Designing an antibody Fv against a DUF465 domain-containing protein

The target is a DUF465 domain-containing protein from Gammaproteobacteria: MLGENHLLTTDFPEFKEMIQTLCEQDNQFKQENSRYSLLDKEIRELELSNTPISDDEMHKLKHDRSVLKDALYARLKQMPA

The starting Fv, with heavy (HC) and light (LC) chains each numbered sequentially: VH: EVQLLESGGGLVQPGGSLRLSCAASGFTISGYDMSWVRQAPGKGLEWVSAISGSGGSTYYADSVKGRFTISRDNSKNTLYLQMNSLRAEDTAVYYCAKISLVINYWGQGTLVTVSS VL: DIQMTQSPSSLSASVGDRVTITCRASQSVEAELNWYQQKPGKAPKLLIYAAIFRASGVPSRFSGSGSGTDFTLTISSLQPEDFATYYCQQLAGDPPYTFGQGTKVEIK

Predicted complex (target, then binder):
């Protein structure tokens, strides 16, 4: 069974250890990663459904997911090598 | 064009029963969590009951547990709330809703009045 | 059950005012919190989802913040159409998915 960090680790496998470390030590990062995972789950469930969601609504959700992903990536890039 | 349309509300004496219906159009309720939420006159929103889309699991607020039963008929695309042993404090507008973290659809509500 | 406590229960404000409404959960709900706007005789309308994101079509003067137990809805410059009752709702885990008691925003 895959853990809470699965999505971000899949997106950025080169940062696997750092993602783990930040989730343990940085509450803000942990909360944002959790929000990213929740939003991704909701989007995936909507994409699998037969009930239409408007293009504008889906675009808004996907944009919001991208904002979270970019913020998490920026945090990872700022960490010392 | 998602629509949820509640019906079956009305005046009933304490101890009586009513069955509310919620006809859905524009989407198929099969596979979605569906909810009932109520609002007493001049008061706030109260979550009442939910039924899961996937497993038929049902959930109830403590205030209605044992008296209310949520169900669905997927062939009619309709959600139900059977309300038994009604009390004055059950007087409210009852909303049918599809509530998730990211998307909500709500009906217009149906009024249930429990009064002598 | 998770109790949601909103503050204040009501407030009076003028057009152009900054309005802040708070919601406190009795235990952590992480980011699984939504804000709703409700006008008299209407169903609630989703305003903020996942504590911080505006729903589609919601004006930028509305913002949400918080995670865990403490949450805030802010209207940066109140408009005539914003006089309404606002509710928070937690969606954490399994039901019940409880609402705050509401905050009525009235014209001063």
């Amino acid at each position: 069974m895959l853990g809470e960090n699965h999505l971000l680790t899949t997106d950025f496998p080169e940062f696997k250890e750092m993602i783990q470390t930040l989730c343990e030590q940085d509450n803000q990062f942990k909360q944002e990663n959790s929000r990213y995972s929740l939003l991704d789950k909701e989007i995936r469930e909507l994409e699998l459904s037969n009930t239409p969601i408007s293009d504008d609504e889906m675009h808004k959700l996907k944009h919001d997911r991208s904002v979270l992903k970019d913020a998490l990536y920026a945090r990872l890039k700022q960490m010392p090598a | 064009e998602v629509q949820l349309l509640e019906s079956g509300g009305g005046l009933v004496q304490p101890g009586g029963s009513l069955r509310l219906s919620c006809a859905a159009s524009g989407f198929t309720i099969s596979g979605y969590d569906m909810s009932w939420v109520r609002q007493a006159p001049g008061k706030g929103l109260e979550w009442v009951s939910a039924i899961s889309g996937s497993g038929g699991s049902t959930y109830y607020a403590d205030s209605v547990k044992g008296r209310f039963t949520i169900s669905r008929d997927n062939s009619k695309n309709t959600l139900y709330l059977q309300m038994n042993s009604l009390r004055a404090e059950d007087t409210a507008v009852y909303y049918c809703a599809k509530i998730s973290l990211v998307i909500n659809y709500w009906g217009q509500g149906t009024l249930v009045t429990v009064s002598s | 059950d998770i109790q949601m406590t909103q503050s204040p229960s009501s407030l009076s404000a003028s057009v152009g005012d900054r309005v802040t409404i708070t919601c406190r959960a009795s235990q952590s709900v992480e980011a699984e919190l939504n804000w709703y706007q409700q006008k008299p005789g209407k169903a609630p309308k989703l305003l903020i989802y996942a504590a911080i994101f505006r729903a589609s079509g919601v004006p930028s003067r509305f913002s949400g913040s918080g995670s865990g137990t403490d949450f805030t809805l802010t209207i940066s410059s109140l408009q005539p159409e914003d006089f309404a009752t606002y509710y928070c709702q937690q969606l954490a885990g399994d039901p019940p998915y409880t609402f705050g008691q509401g905050t009525k925003v009235e014209i001063k």

All structures and outcomes here are computed predictions, and none has been confirmed by experiment.

1. In the starting design, our first reference, HC Y32 hydrogen-bonds to target S49 and T51, and HC L101 rests against target E42. What does HC Y32W + HC L101Y do? Predicted binding is greatly reduced, and the reference stays. The variant cannot be placed reliably on the target. Larger rings may crowd the interface, but neither change can be blamed alone.

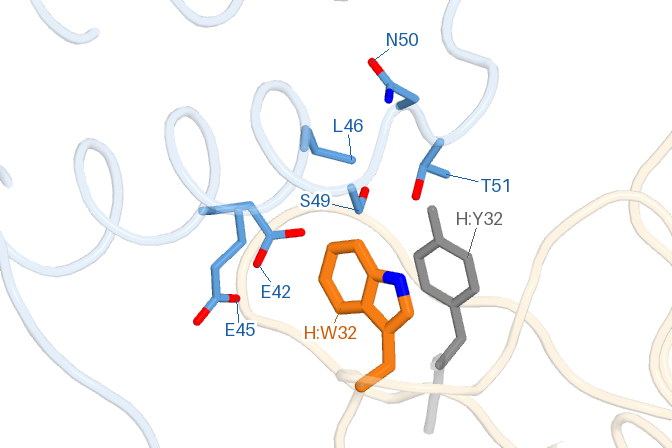
HC Y32W, with the old side chain gray, the new one orange and target residues, including S49 and T51, blue. In every panel, a dashed line is a polar contact in that particular model; the discussion ignores those that don't recur across predictions.

2. HC S100 grazes target E42, while LC I52 lies against target R35. How does HC S100T + LC I52N fare? It ranks lower and is dropped. Both new residues hydrogen-bond to those partners, but HC I103 loses target I53, and the LC G66 backbone loses its bond to target R35. The new bonds apparently fail to repay these losses.

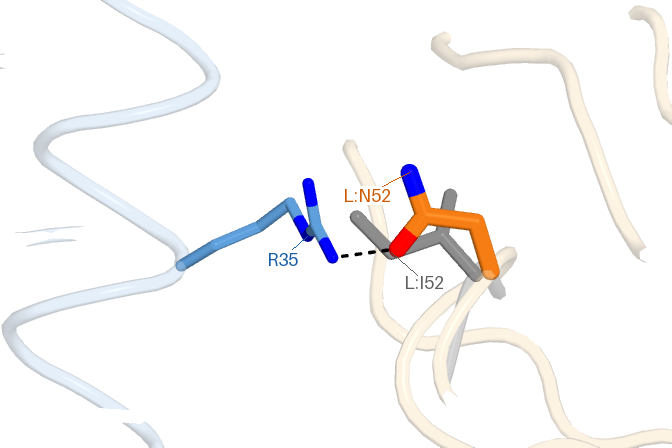
LC I52N beside target R35.

3. What follows from HC L101I + LC Y49M, given that the leucine touches target E42 and the framework tyrosine contacts target L39 and L61 and hydrogen-bonds to D64? The predicted effect is strongly negative, so neither is kept. No dependable binding geometry emerges. Losing the tyrosine's ring and hydroxyl is a plausible cause, though the isoleucine may contribute.

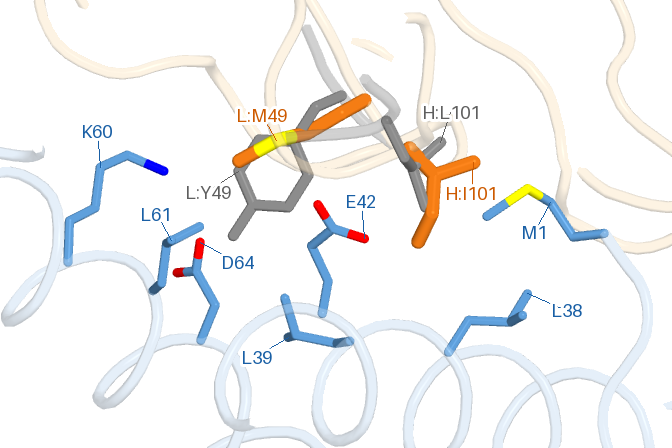
HC L101I + LC Y49M with target L39, E42, L61 and D64.

4. LC A31 touches target R35, and LC S56 touches target E57. Does LC A31P + LC S56R make a difference? Predicted binding is essentially unchanged, and the reference stands. Proline adds target S34 and L38, and arginine forms a salt bridge with target D56. Hydrogen bonds to target S34 and R35 disappear elsewhere, perhaps cancelling the gains.

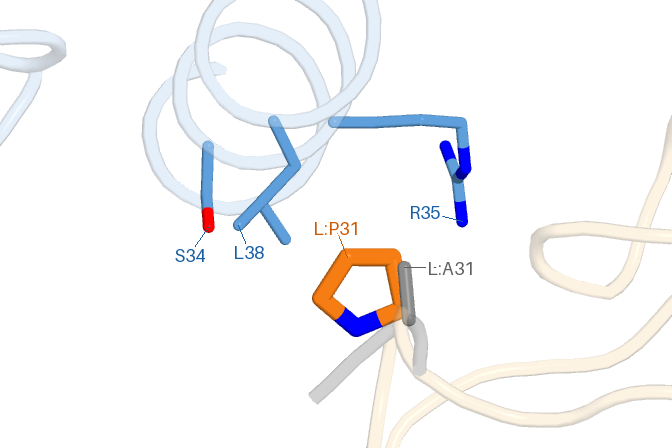
LC A31P near target S34, R35 and L38.

5. What happens with HC Y32H, which replaces the CDR-H1 tyrosine bonded to target loop residues S49 and T51? The variant is a better predicted binder and becomes the reference. Histidine rests on target T51 with neither hydrogen bond. A smaller ring may suit this loop, but the contacts do not explain the gain.

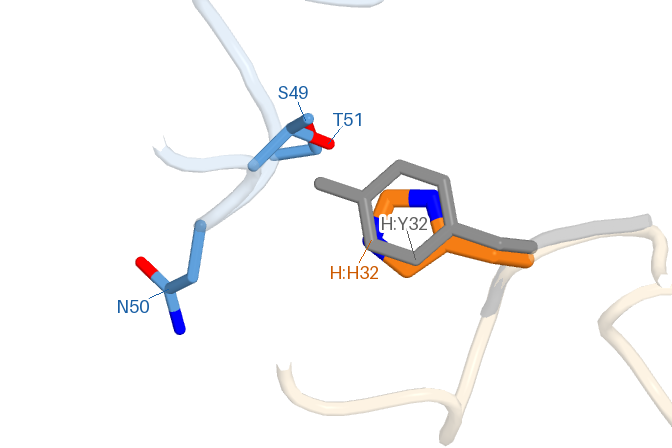
HC Y32H beside target S49, N50 and T51.

6. HC V102 in CDR-H3 meets target E42 and L61, whereas LC Y97 has no consistent target partner. Where does HC V102L + LC Y97H rank? It ranks higher, and both changes are carried forward. Leucine also reaches target L39, I43 and L46, while the histidine still lacks a partner. Fuller coverage of this hydrophobic helical patch is the likely reason, although neither change is tested alone.

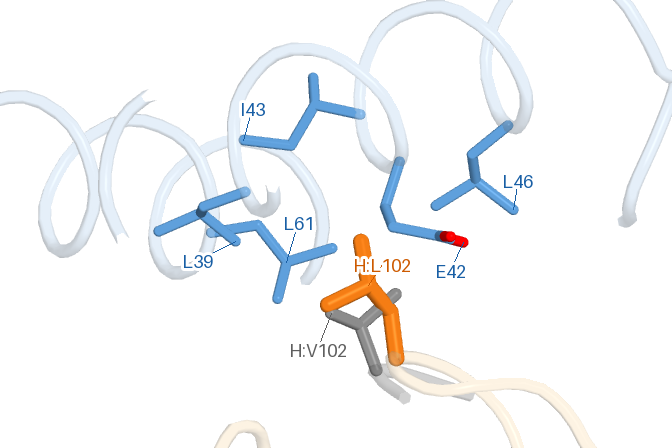
HC V102L among target L39, E42, I43, L46 and L61.

7. LC E32 in CDR-L1 lies on target L38 near E42, and LC A51 only brushes target R35. What is the effect of LC E32R + LC A51G? Predicted binding is improved, and this becomes the reference. Arginine keeps the target L38 contact and forms a salt bridge with E42, despite the nearby positive K41; glycine remains marginal. Turning repulsion into attraction probably helps, though the glycine's share is unknown.

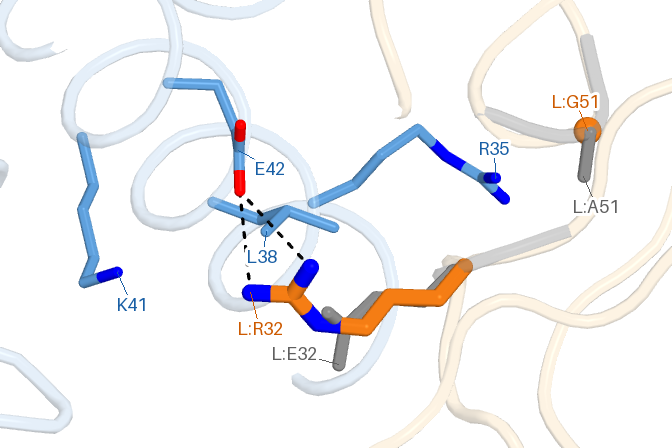
LC E32R + LC A51G with target R35, L38, K41 and E42.

8. HC L101 now leans on target L38 and E42. How does HC L101H compare? It is a poorer predicted binder and is discarded. Histidine keeps both contacts and hydrogen-bonds to target E42, but LC R32 loses its salt bridge there. The two side chains may compete for one carboxylate.

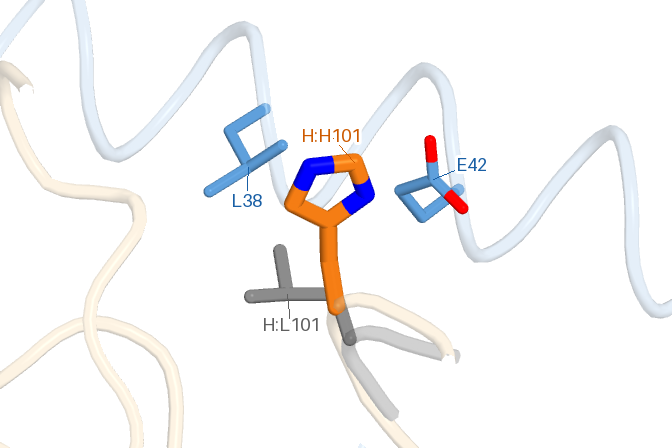
HC L101H beside target L38 and E42.

9. LC F53 in CDR-L2 sits against target L39, D64 and L68. What does LC F53H bring? The change is predicted to be very harmful, so phenylalanine stays. Histidine retains target D64 and L68 but loses L39. Its polar ring is probably a poor match for this leucine-lined surface.

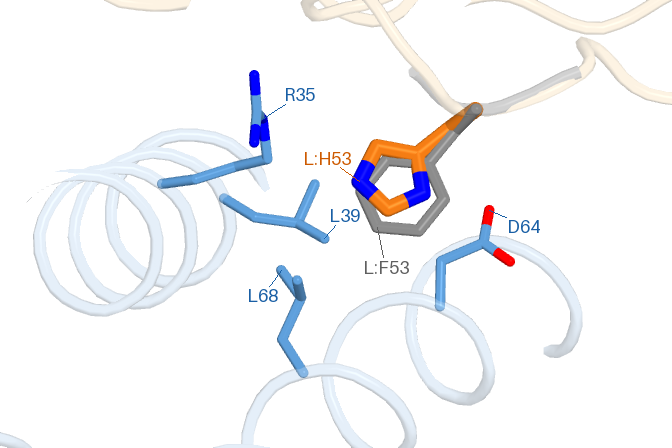
LC F53H with target R35, L39, D64 and L68.

10. What about HC L101R + LC F53Y, replacing the leucine on target L38 and E42 and the phenylalanine on target L39, D64 and L68? The variant ranks far lower and is set aside. Its placement is too uncertain to read contacts from. Arginine might crowd LC R32, or the added hydroxyl might be costly to bury.

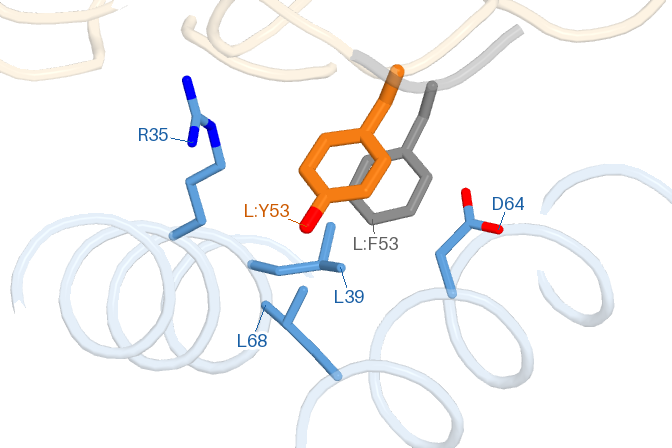
LC F53Y near target R35, L39, D64 and L68.

11. HC F27 touches target P52, and LC F53 covers target L39, D64 and L68. How does HC F27L + LC F53L perform? The pair is predicted to be harmless but brings no clear gain, so the reference holds. HC L27 keeps target P52, and LC L53 loses target L39, just as histidine did. This suggests that hydrophobic character at LC 53 matters more than that one contact.

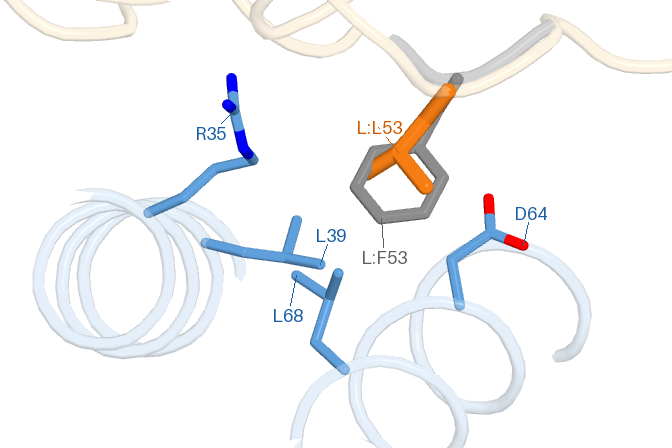
LC F53L beside target R35, L39, D64 and L68.

12. HC L102 nestles among target L39, E42, I43 and L61. What results from HC L102D + LC F53L, which also revisits the phenylalanine on target L39, D64 and L68? Predicted binding is sharply reduced, and the variant is rejected. Aspartate retains only target L61 and sits near the like-charged E42, while LC L53 again misses target L39. Since LC F53L is tolerated in variant 11, the charge in a hydrophobic patch is the likely culprit.

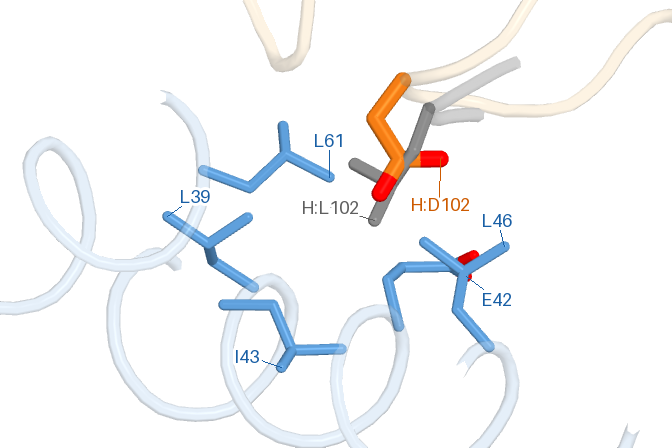
HC L102D among target L39, E42, I43, L46 and L61.

13. In the reference, LC S56 hydrogen-bonds to target E57. Does LC S56W shift the ranking? It ranks about level, and serine is retained. Tryptophan spreads over target D56, E57 and K60 without that bond. Covering such charged surface probably earns little.

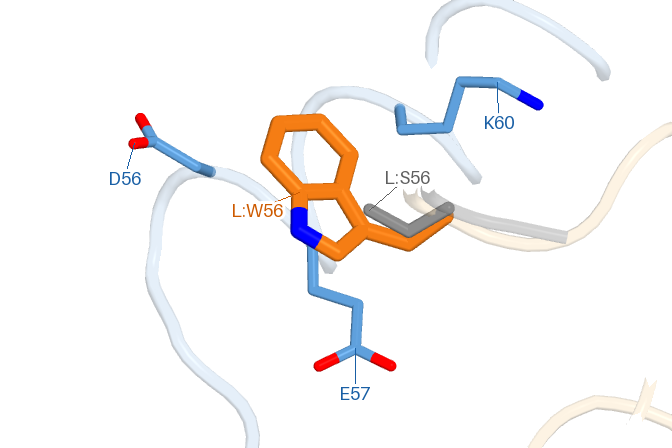
LC S56W with target D56, E57 and K60.

14. HC L102 contacts target L39, E42, I43 and L61, while LC A55 skims target K60. What comes of HC L102M + LC A55E? The predicted effect is roughly neutral, and neither is adopted. Methionine keeps the same partners, suggesting that another sizeable nonpolar side chain can serve. The glutamate approaches the like-charged target E57 with no evident net cost.

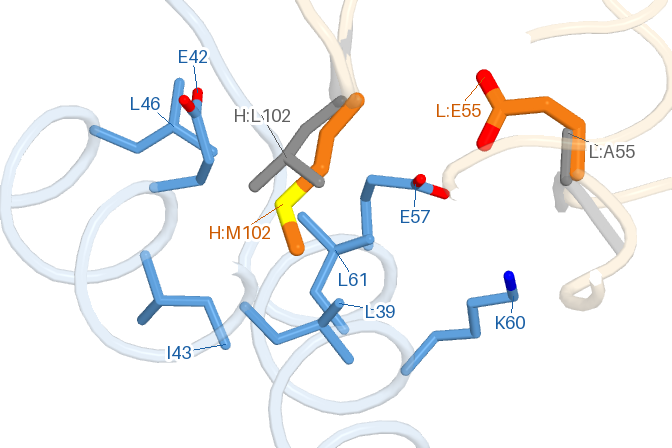
HC L102M + LC A55E with target L39, I43, E57, K60 and L61.

15. HC G55 makes no lasting target contact, and HC I103 touches target L46 and I53. How does HC G55S + HC I103V turn out? Predicted binding is about unchanged, leaving the reference in place. Serine gains no partner, and valine keeps target L46 but loses I53. HC L102 picks up target L46, which may compensate.

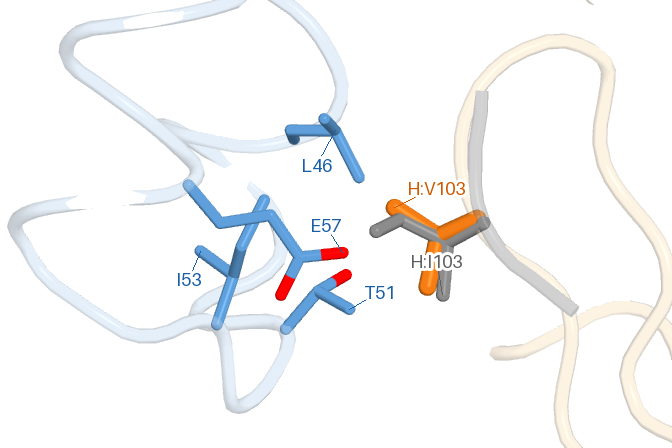
HC I103V near target L46, T51, I53 and E57.

The best design is variant 7, which carries HC Y32H + HC V102L + LC E32R + LC A51G + LC Y97H and ranks far higher than the start, with a confidently predicted interface: VH: EVQLLESGGGLVQPGGSLRLSCAASGFTISGHDMSWVRQAPGKGLEWVSAISGSGGSTYYADSVKGRFTISRDNSKNTLYLQMNSLRAEDTAVYYCAKISLLINYWGQGTLVTVSS VL: DIQMTQSPSSLSASVGDRVTITCRASQSVEARLNWYQQKPGKAPKLLIYAGIFRASGVPSRFSGSGSGTDFTLTISSLQPEDFATYYCQQLAGDPPHTFGQGTKVEIK

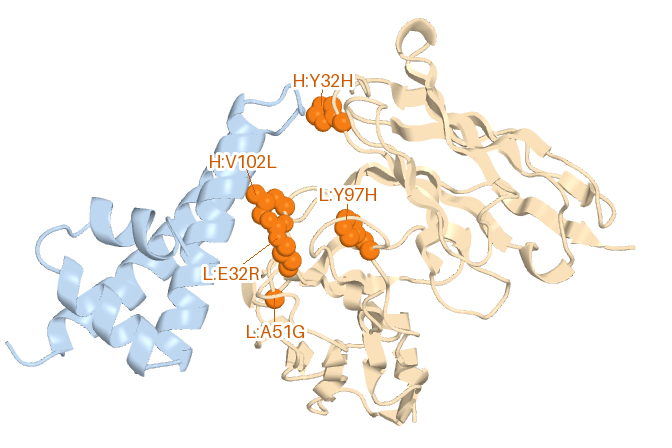
The final complex, with the target pale blue, the binder pale orange and side chains that differ from the start as orange spheres.

The predictions favor a binder that covers the target's hydrophobic helical surface with leucine or methionine at HC 102, phenylalanine or leucine at LC 53, and isoleucine or valine at HC 103. They favor keeping HC L101 against target L38 and E42, and LC Y49 against target L61 and D64. Around this core, they prefer histidine at HC 32 by target T51 and, probably, arginine at LC 32 opposite target E42. They argue against negative charge at HC 102, a polar ring at LC 53, and new hydrogen bonds that come at the expense of existing interactions.